Scientist: How does a small helical protein cover a patch of leucines and methionines while accommodating the glutamates and serine around it? That is the problem posed by this site on chorismate mutase from Alphaproteobacteria.

The target sequence is MPSMEDLLSKMTNIMAMRLRLMPEVAMHKWNNQLPVFDAAREEELLDKLTQMAMEFGIAEEAAKQLLQGQMDVAKKWQEEMISQWRHDHVGVFSNARDLHHEIRPEVAKFSKAMLEHVALLISMNISISQTPPCPADIPEIFWQEAFEALRNAVNHGQ

The starting minibinder, 65 residues long, is MASEEEIKKMTRAELLELALEMSEEHPEPFKKFLRDFNNGRVDASVDDFAKALQEFRDKMKAAER

Predicted complex (target, then binder):
Amino acid sequence: MPSMEDLLSKMTNIMAMRLRLMPEVAMHKWNNQLPVFDAAREEELLDKLTQMAMEFGIAEEAAKQLLQGQMDVAKKWQEEMISQWRHDHVGVFSNARDLHHEIRPEVAKFSKAMLEHVALLISMNISISQTPPCPADIPEIFWQEAFEALRNAVNHGQ
Amino acid sequence: MASEEEIKKMTRAELLELALEMSEEHPEPFKKFLRDFNNGRVDASVDDFAKALQEFRDKMKAAER
């Protein structure tokens, strides 16, 4: 029988899966000398995902805060990796996946799944009090920041 | 089929599983259901959601006939 821990783990696993794509996004940007931050792209993505969240019944302000939190963490982690690669004079990654055709569709899939799970937890009136253990392959500071955005949306997303 | 004797008390985890099943089987009707529930609720309980979700499931089953 599923437990409350199992319920929360489905949502946090989706968040982890989305975060795990950020090294691949960074490798693509590194290989192509692209900036991490693109204000027009970020604004467009935020608008699109906020609309999607509202279609699940998440309040607009909660959706914006959740999504901005996830996007900020993703940007910060990419910036950290690229800064380190620049310092270490790393060459081109030969095994990097294509951002537009391979990585972004997966990011979009996990983003939609995350929003649906958040909306379901709101529907079930669930309050989240504790941060789950950070996976070994995600830096703890980014895990904590991303989860805090998720927790705030679930707890206050009316 | 949406009578009180047909409404099963469910754990939150069982509700999540049923909700995800309904989303997979009836994606657009379920999205509308979830939006309407979340937008129309004030102080709704998990029991309110459980009742609404089970009624949605029964409605979808009836519509398949």

Colleague: Every structure and outcome here is a prediction, with no measured affinity behind it. Each variant is compared with the parent sequence, meaning the best design so far. Residues belong to the binder unless I assign them to the target.

Scientist: What happens with L16→F/L20→R/R41→Y?

Colleague: Computed binding goes down sharply. In helix 1, L16 touches target L7, L120 and M124, and L20 meets target H117 and L120. Loop residue R41 hydrogen-bonds to the backbone of target I122. The variant has no reliable placement, perhaps because bulk and charge disturb the hydrophobic patch.

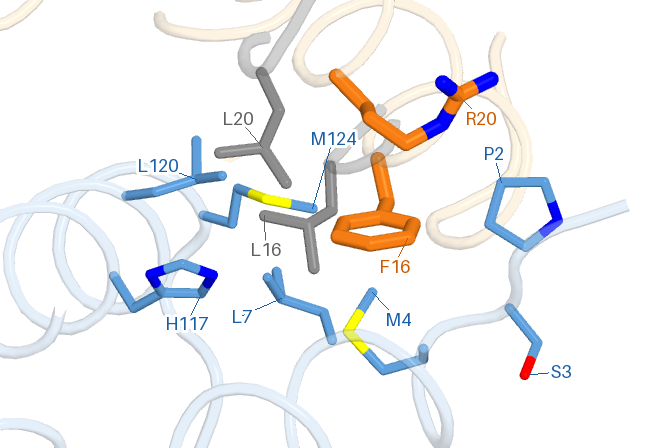
L16→F/L20→R near target L7, H117 and L120, with old side chains gray, new ones orange and target residues blue. The close-ups each come from a single predicted structure, whose polar contacts are dashed; the text counts only contacts that most of the models share.

Scientist: And L20→F/L34→S/F37→M?

Colleague: The modelled interface deteriorates badly, leaving no dependable pose. In helix 2 of the parent sequence, L34 lies against target F56, A119 and L120, and F37 against target S123. Serine would offer little nonpolar cover, though its effect cannot be separated from the other mutations.

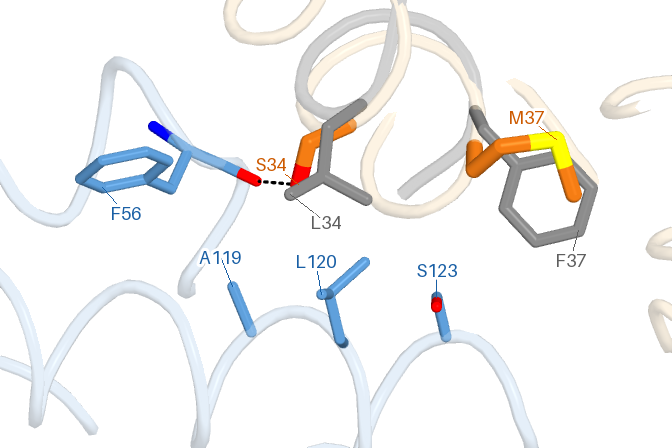
L34→S/F37→M beside target F56, A119, L120 and S123.

Scientist: How about A19→W/K31→N/V46→I?

Colleague: Predicted binding is greatly reduced. A19 faces target L120, K31 forms a salt bridge with target E55, and V46 in helix 3 touches target M124. Tryptophan may crowd the interface and asparagine lacks lysine's charge, but the variant's position is too uncertain to tell what matters.

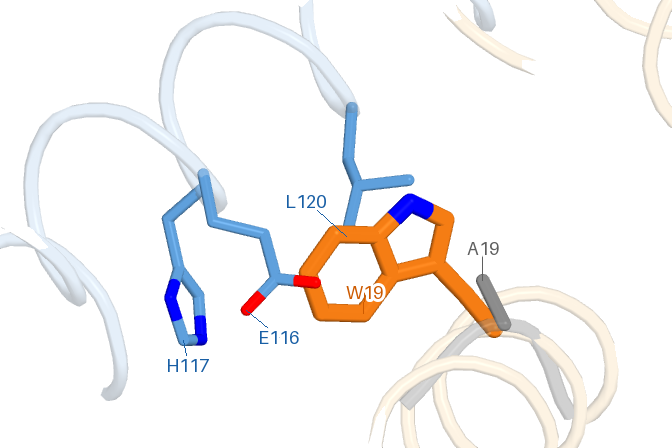
A19→W overlaid on the parent pose, near target E116, H117 and L120.

Scientist: What does A13→D/E17→M/R35→L do?

Colleague: It is predicted to be strongly deleterious. A13 and E17 meet target S3 and P2 respectively, while R35 lies along target E55 and G57. No convincing complex emerges. Losing a positive charge beside a target glutamate could contribute.

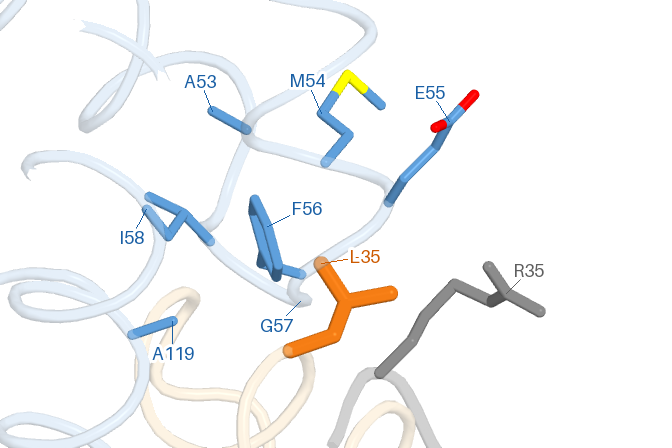
R35→L superimposed on the parent pose, beside target E55, F56 and G57.

Scientist: What about N38→Y alone?

Colleague: Computed binding falls steeply. N38, in helix 2, hydrogen-bonds to target S123 and the backbone of target F56 and A119. With tyrosine the binder finds no settled position, suggesting that the large ring fits poorly where the compact amide sits.

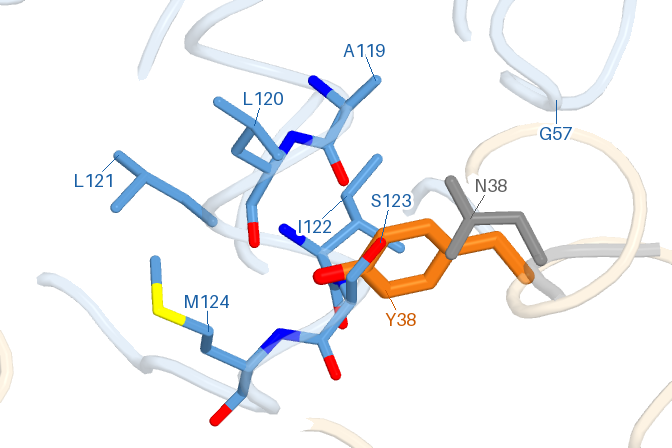
N38→Y laid onto the parent pose, near target G57, A119 and S123.

Scientist: And A13→I/R35→Y/F49→L?

Colleague: Predicted binding is much reduced, and the docking becomes uncertain. F49 in helix 3 covers target S123 and M124, which a smaller leucine may not reach. The changes beside target S3 and E55 could equally be responsible.

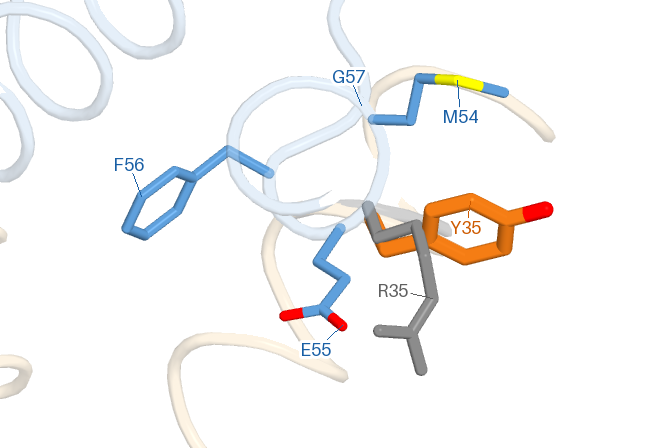
R35→Y beside target M54, E55, F56 and G57.

Scientist: How does R12→Q/L34→I/R35→F fare?

Colleague: The modelled interface deteriorates. Q12 keeps arginine's contacts with target M4 and I126 and adds target M124. I34 retains target F56 and L120 but loses target A119, while F35 stays by target E55 and trades target G57 for M54. Isoleucine's different branching or the lost positive charges might explain the decline.

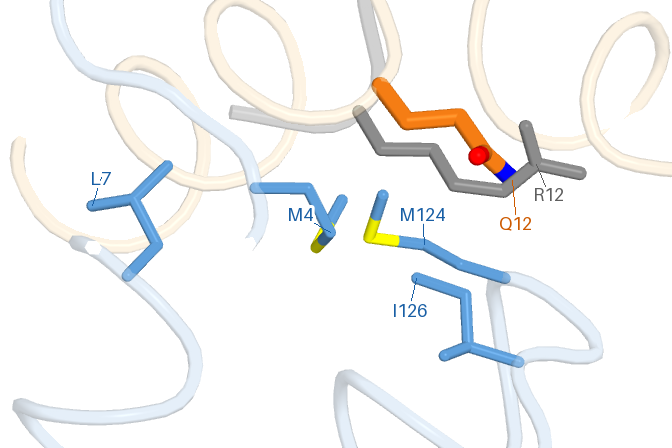
R12→Q among target M4, L7, M124 and I126.

Scientist: What comes of F30→R/L34→F/N39→S?

Colleague: Computed binding goes down heavily. F30 and L34 both rest on target L120, whereas N39 only grazes target G57. The variant cannot be placed reliably, plausibly because it brings a charge and a larger ring against that leucine.

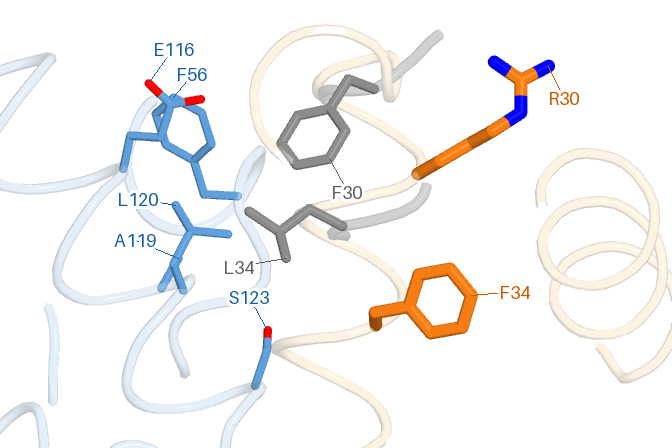
L34→F/F30→R overlaid on the parent pose, near target F56, E116 and L120.

Scientist: What about E17→Q alone?

Colleague: Predicted binding is improved, and this variant becomes the parent sequence. E17 touches only target P2, while Q17 reaches target M1, P2 and L7. A neutral amide probably sits more comfortably than a carboxylate among these nonpolar groups. Elsewhere, L16 gains target L121, and F30 and L34 gain target E116, although some contacts go, including that of L20 with target L120.

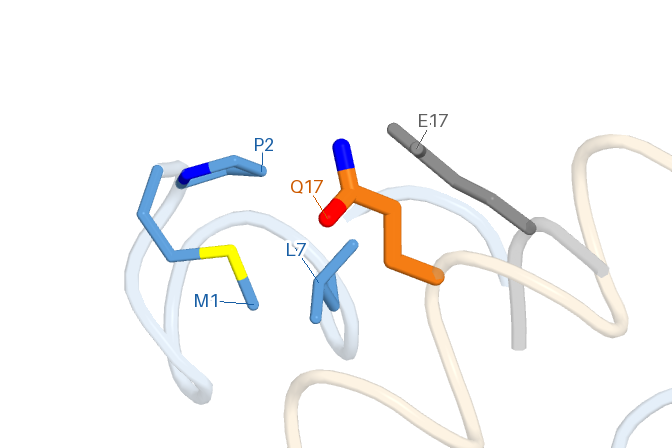
E17→Q beside target M1, P2 and L7.

Scientist: And R12→E/E14→Y/L15→F?

Colleague: The modelled interface deteriorates severely. E12 still touches target I126 but lacks the hydrogen bond that R12 now makes to the backbone of target M124. F15 only brushes that methionine, where L15 sits against it, and Y14 keeps the contact with target M1. A looser fit around target M124 is a possible cause.

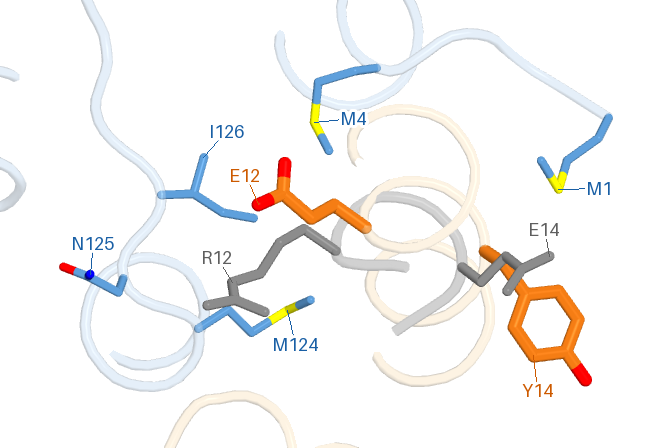
R12→E/E14→Y near target M1, M4, M124 and I126.

Scientist: What happens with R12→K/E14→D/L34→F?

Colleague: That is predicted to be highly deleterious, with no trustworthy pose. In the parent sequence, R12 meets target M124 and I126, E14 meets target M1, and L34 fits among target F56, E116 and L120. Both variants carrying F34 fare poorly, hinting at crowding, but neither isolates it.

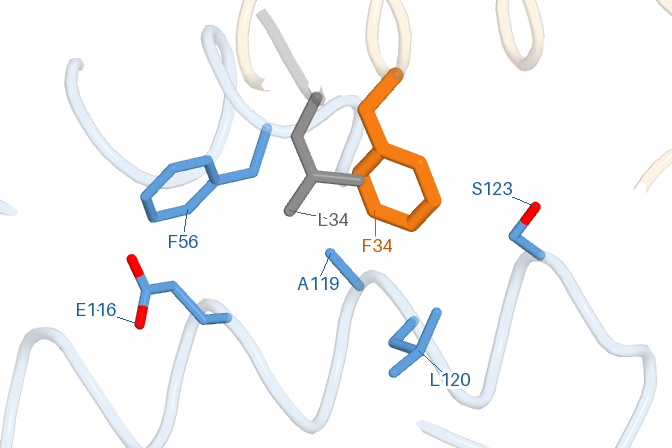
L34→F among target F56, E116 and L120.

Scientist: How about E14→M?

Colleague: Computed binding drops a long way. E14 lies against target M1, so methionine might seem compatible, yet the binder loses its defined placement. That contact does not explain the result.

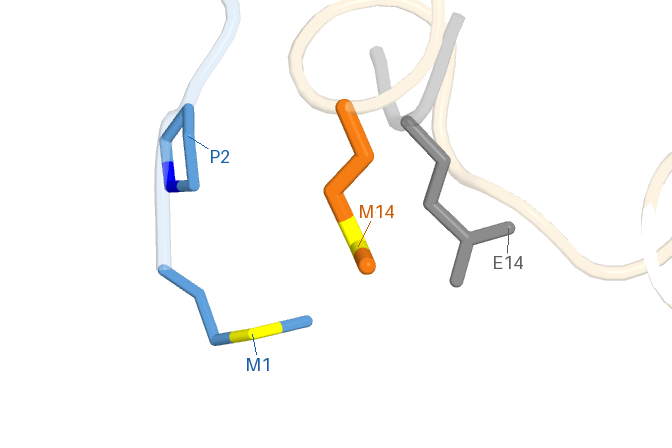
E14→M beside target M1 and P2.

Scientist: And R12→N?

Colleague: Predicted binding is reduced. N12 only skims target M4, M124 and I126, and arginine's hydrogen bond to the target backbone disappears, probably because asparagine is too short. K31 gains a salt bridge with target E55, apparently without compensating.

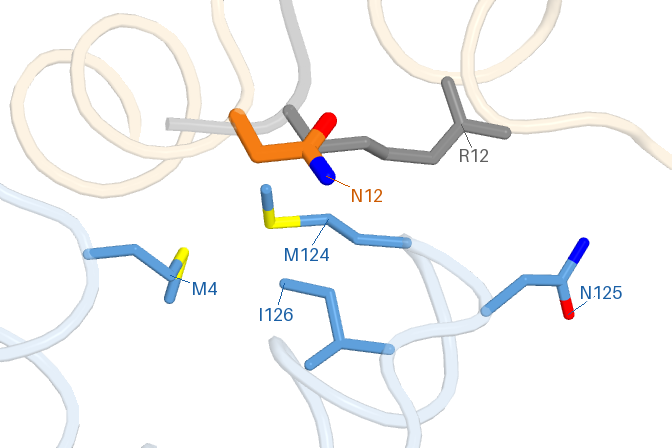
R12→N near target M4, M124 and I126.

Scientist: What does R12→N/S23→L/K31→M do?

Colleague: The modelled interface improves, and all three mutations join Q17 in the parent sequence. L23, in helix 1, replaces serine's hydrogen bond to target E116 with packing against target E116 and H117. M31 keeps lysine's contact with target F56 and adds target E116, while N12 hardly reaches the target. Since R12→N alone is unfavorable, the gain likely comes from L23, M31 or both, perhaps through broader nonpolar cover at the patch's edge.

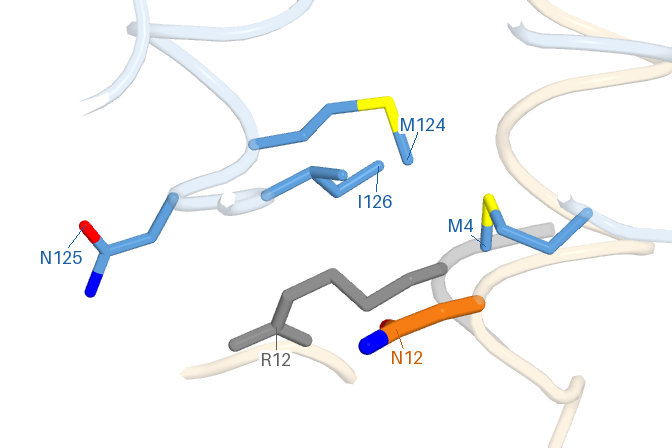
R12→N in this variant, with target M4, M124, N125 and I126.

Scientist: How does L20→A/R35→Y/R41→K fare?

Colleague: Computed binding goes down markedly, and no clear pose remains. L20 now spans target L7, K10 and L120, R35 hydrogen-bonds to the backbone of target E55, and R41 has no consistent partner. Alanine may leave a hollow, and tyrosine may not reproduce that bond.

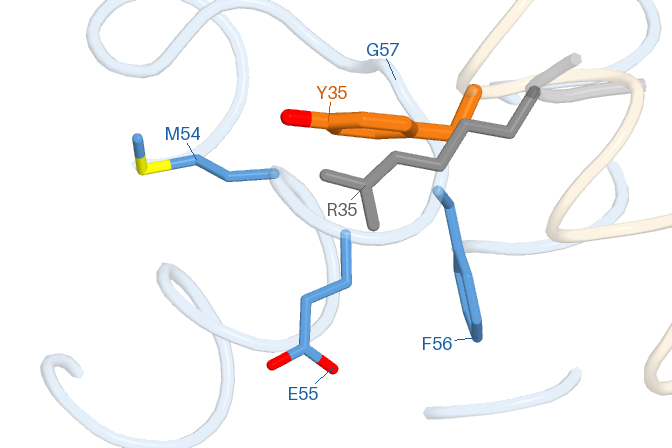
R35→Y near target M54, E55 and F56.

Scientist: And E14→D/A19→L/N38→Y?

Colleague: This is predicted to be very deleterious. E14 touches target M1, A19 touches target L120, and N38 hydrogen-bonds to target S123. The variant's contacts are unresolved. Y38 is a suspect given its earlier effect alone, so little follows about the other two.

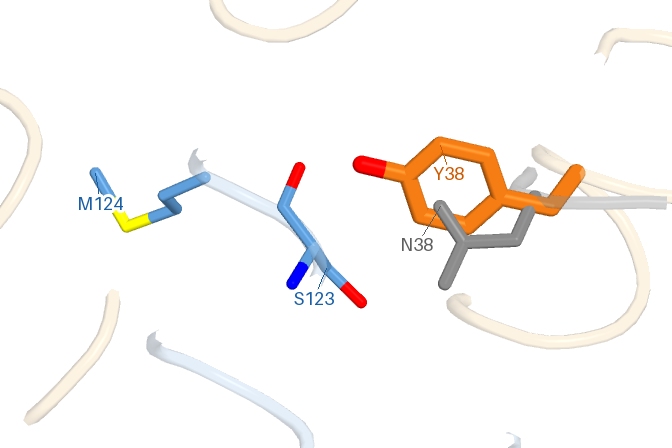
N38→Y superimposed on the parent pose, beside target S123 and M124.

Scientist: What about Q17→K/L20→W/R41→T?

Colleague: Predicted binding is sharply reduced, without a credible docked arrangement. Q17 and L20 both meet target L7. Lysine would put a charge by that nonpolar surface, and tryptophan may be too large between target L7 and L120.

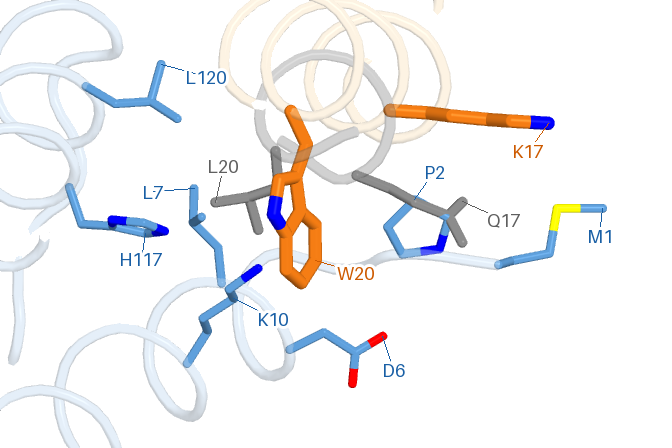
L20→W/Q17→K near target P2, L7, K10 and L120.

Scientist: What comes of L23→N/M31→K/N38→H?

Colleague: The modelled interface deteriorates greatly. N23 swaps leucine's packing for a hydrogen bond to target E116. K31 keeps target F56 and forms a salt bridge with target E55 but loses target E116, while H38 preserves the hydrogen bond to target S123. L20 also loses target L7 and K10. The new polar pairings seemingly fail to repay the lost packing, though histidine's bulk may contribute.

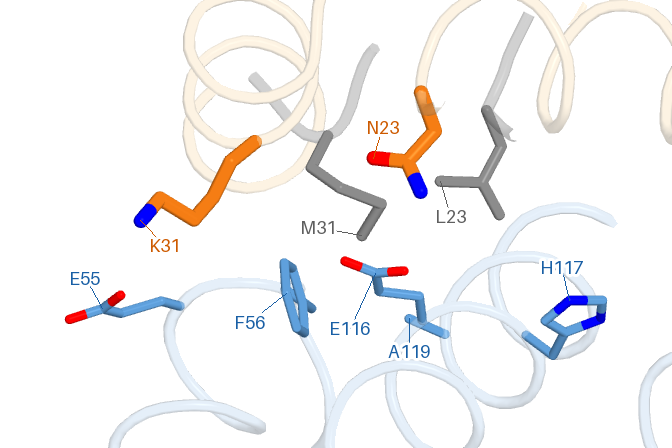
M31→K/L23→N beside target E55, F56, E116 and H117.

Scientist: And N12→P/Q17→D/F30→Q?

Colleague: Computed binding plunges, and the binder's location becomes unclear. Aspartate restores a negative charge where Q17 meets target M1, P2 and L7, and glutamine removes the ring that covers target L120. Either could matter, as could proline's effect on helix 1.

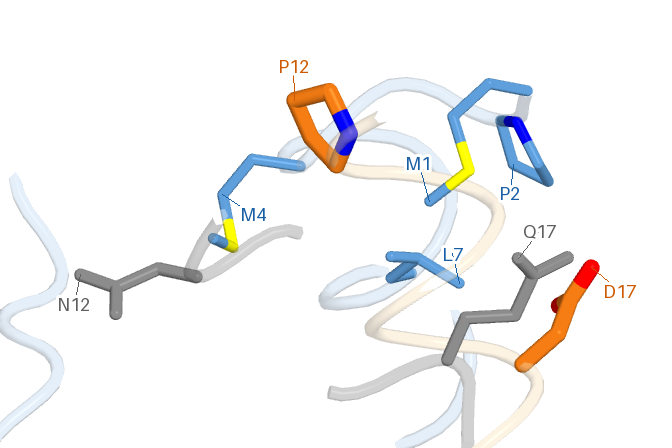
N12→P/Q17→D laid onto the parent pose, near target M1, P2, M4 and L7.

Scientist: Which design comes out best overall?

Colleague: The one carrying R12→N/E17→Q/S23→L/K31→M. Its predicted binding is greatly improved over the start, and its interface is modelled with confidence.

Its sequence is MASEEEIKKMTNAELLQLALEMLEEHPEPFMKFLRDFNNGRVDASVDDFAKALQEFRDKMKAAER

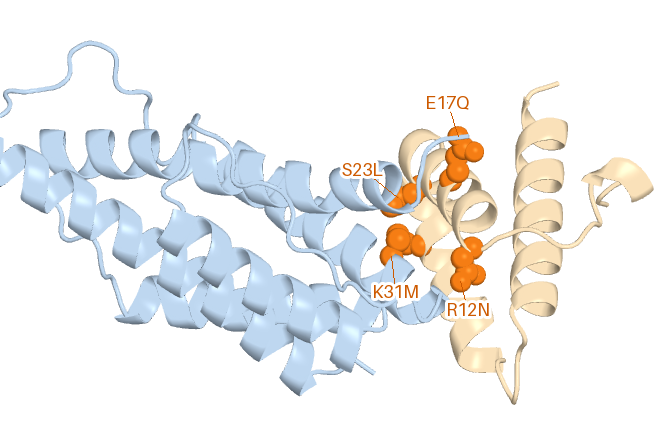
The whole final complex, with the target pale blue, the binder pale orange and side chains that differ from the start as orange spheres.

Scientist: So what does this target want from a binder?

Colleague: The predictions favor a hydrophobic center, with L16, A19, L20, F30 and L34 around target L120, and F49 against target M124. At the edges they favor a neutral amide at position 17, by the target's N-terminus, and nonpolar side chains at 23 and 31, taken as a pair, near target E116, H117 and F56. They also favor keeping E14 by target M1, the compact N38 for its hydrogen bond to target S123 and, less certainly, R35 by target E55.

The clearest things to avoid are tyrosine at 38 and methionine at 14, and asparagine at 12 is unfavorable on its own. Charge, extra bulk or smaller side chains in the center also accompany reduced computed binding, although that evidence comes only from combined mutations.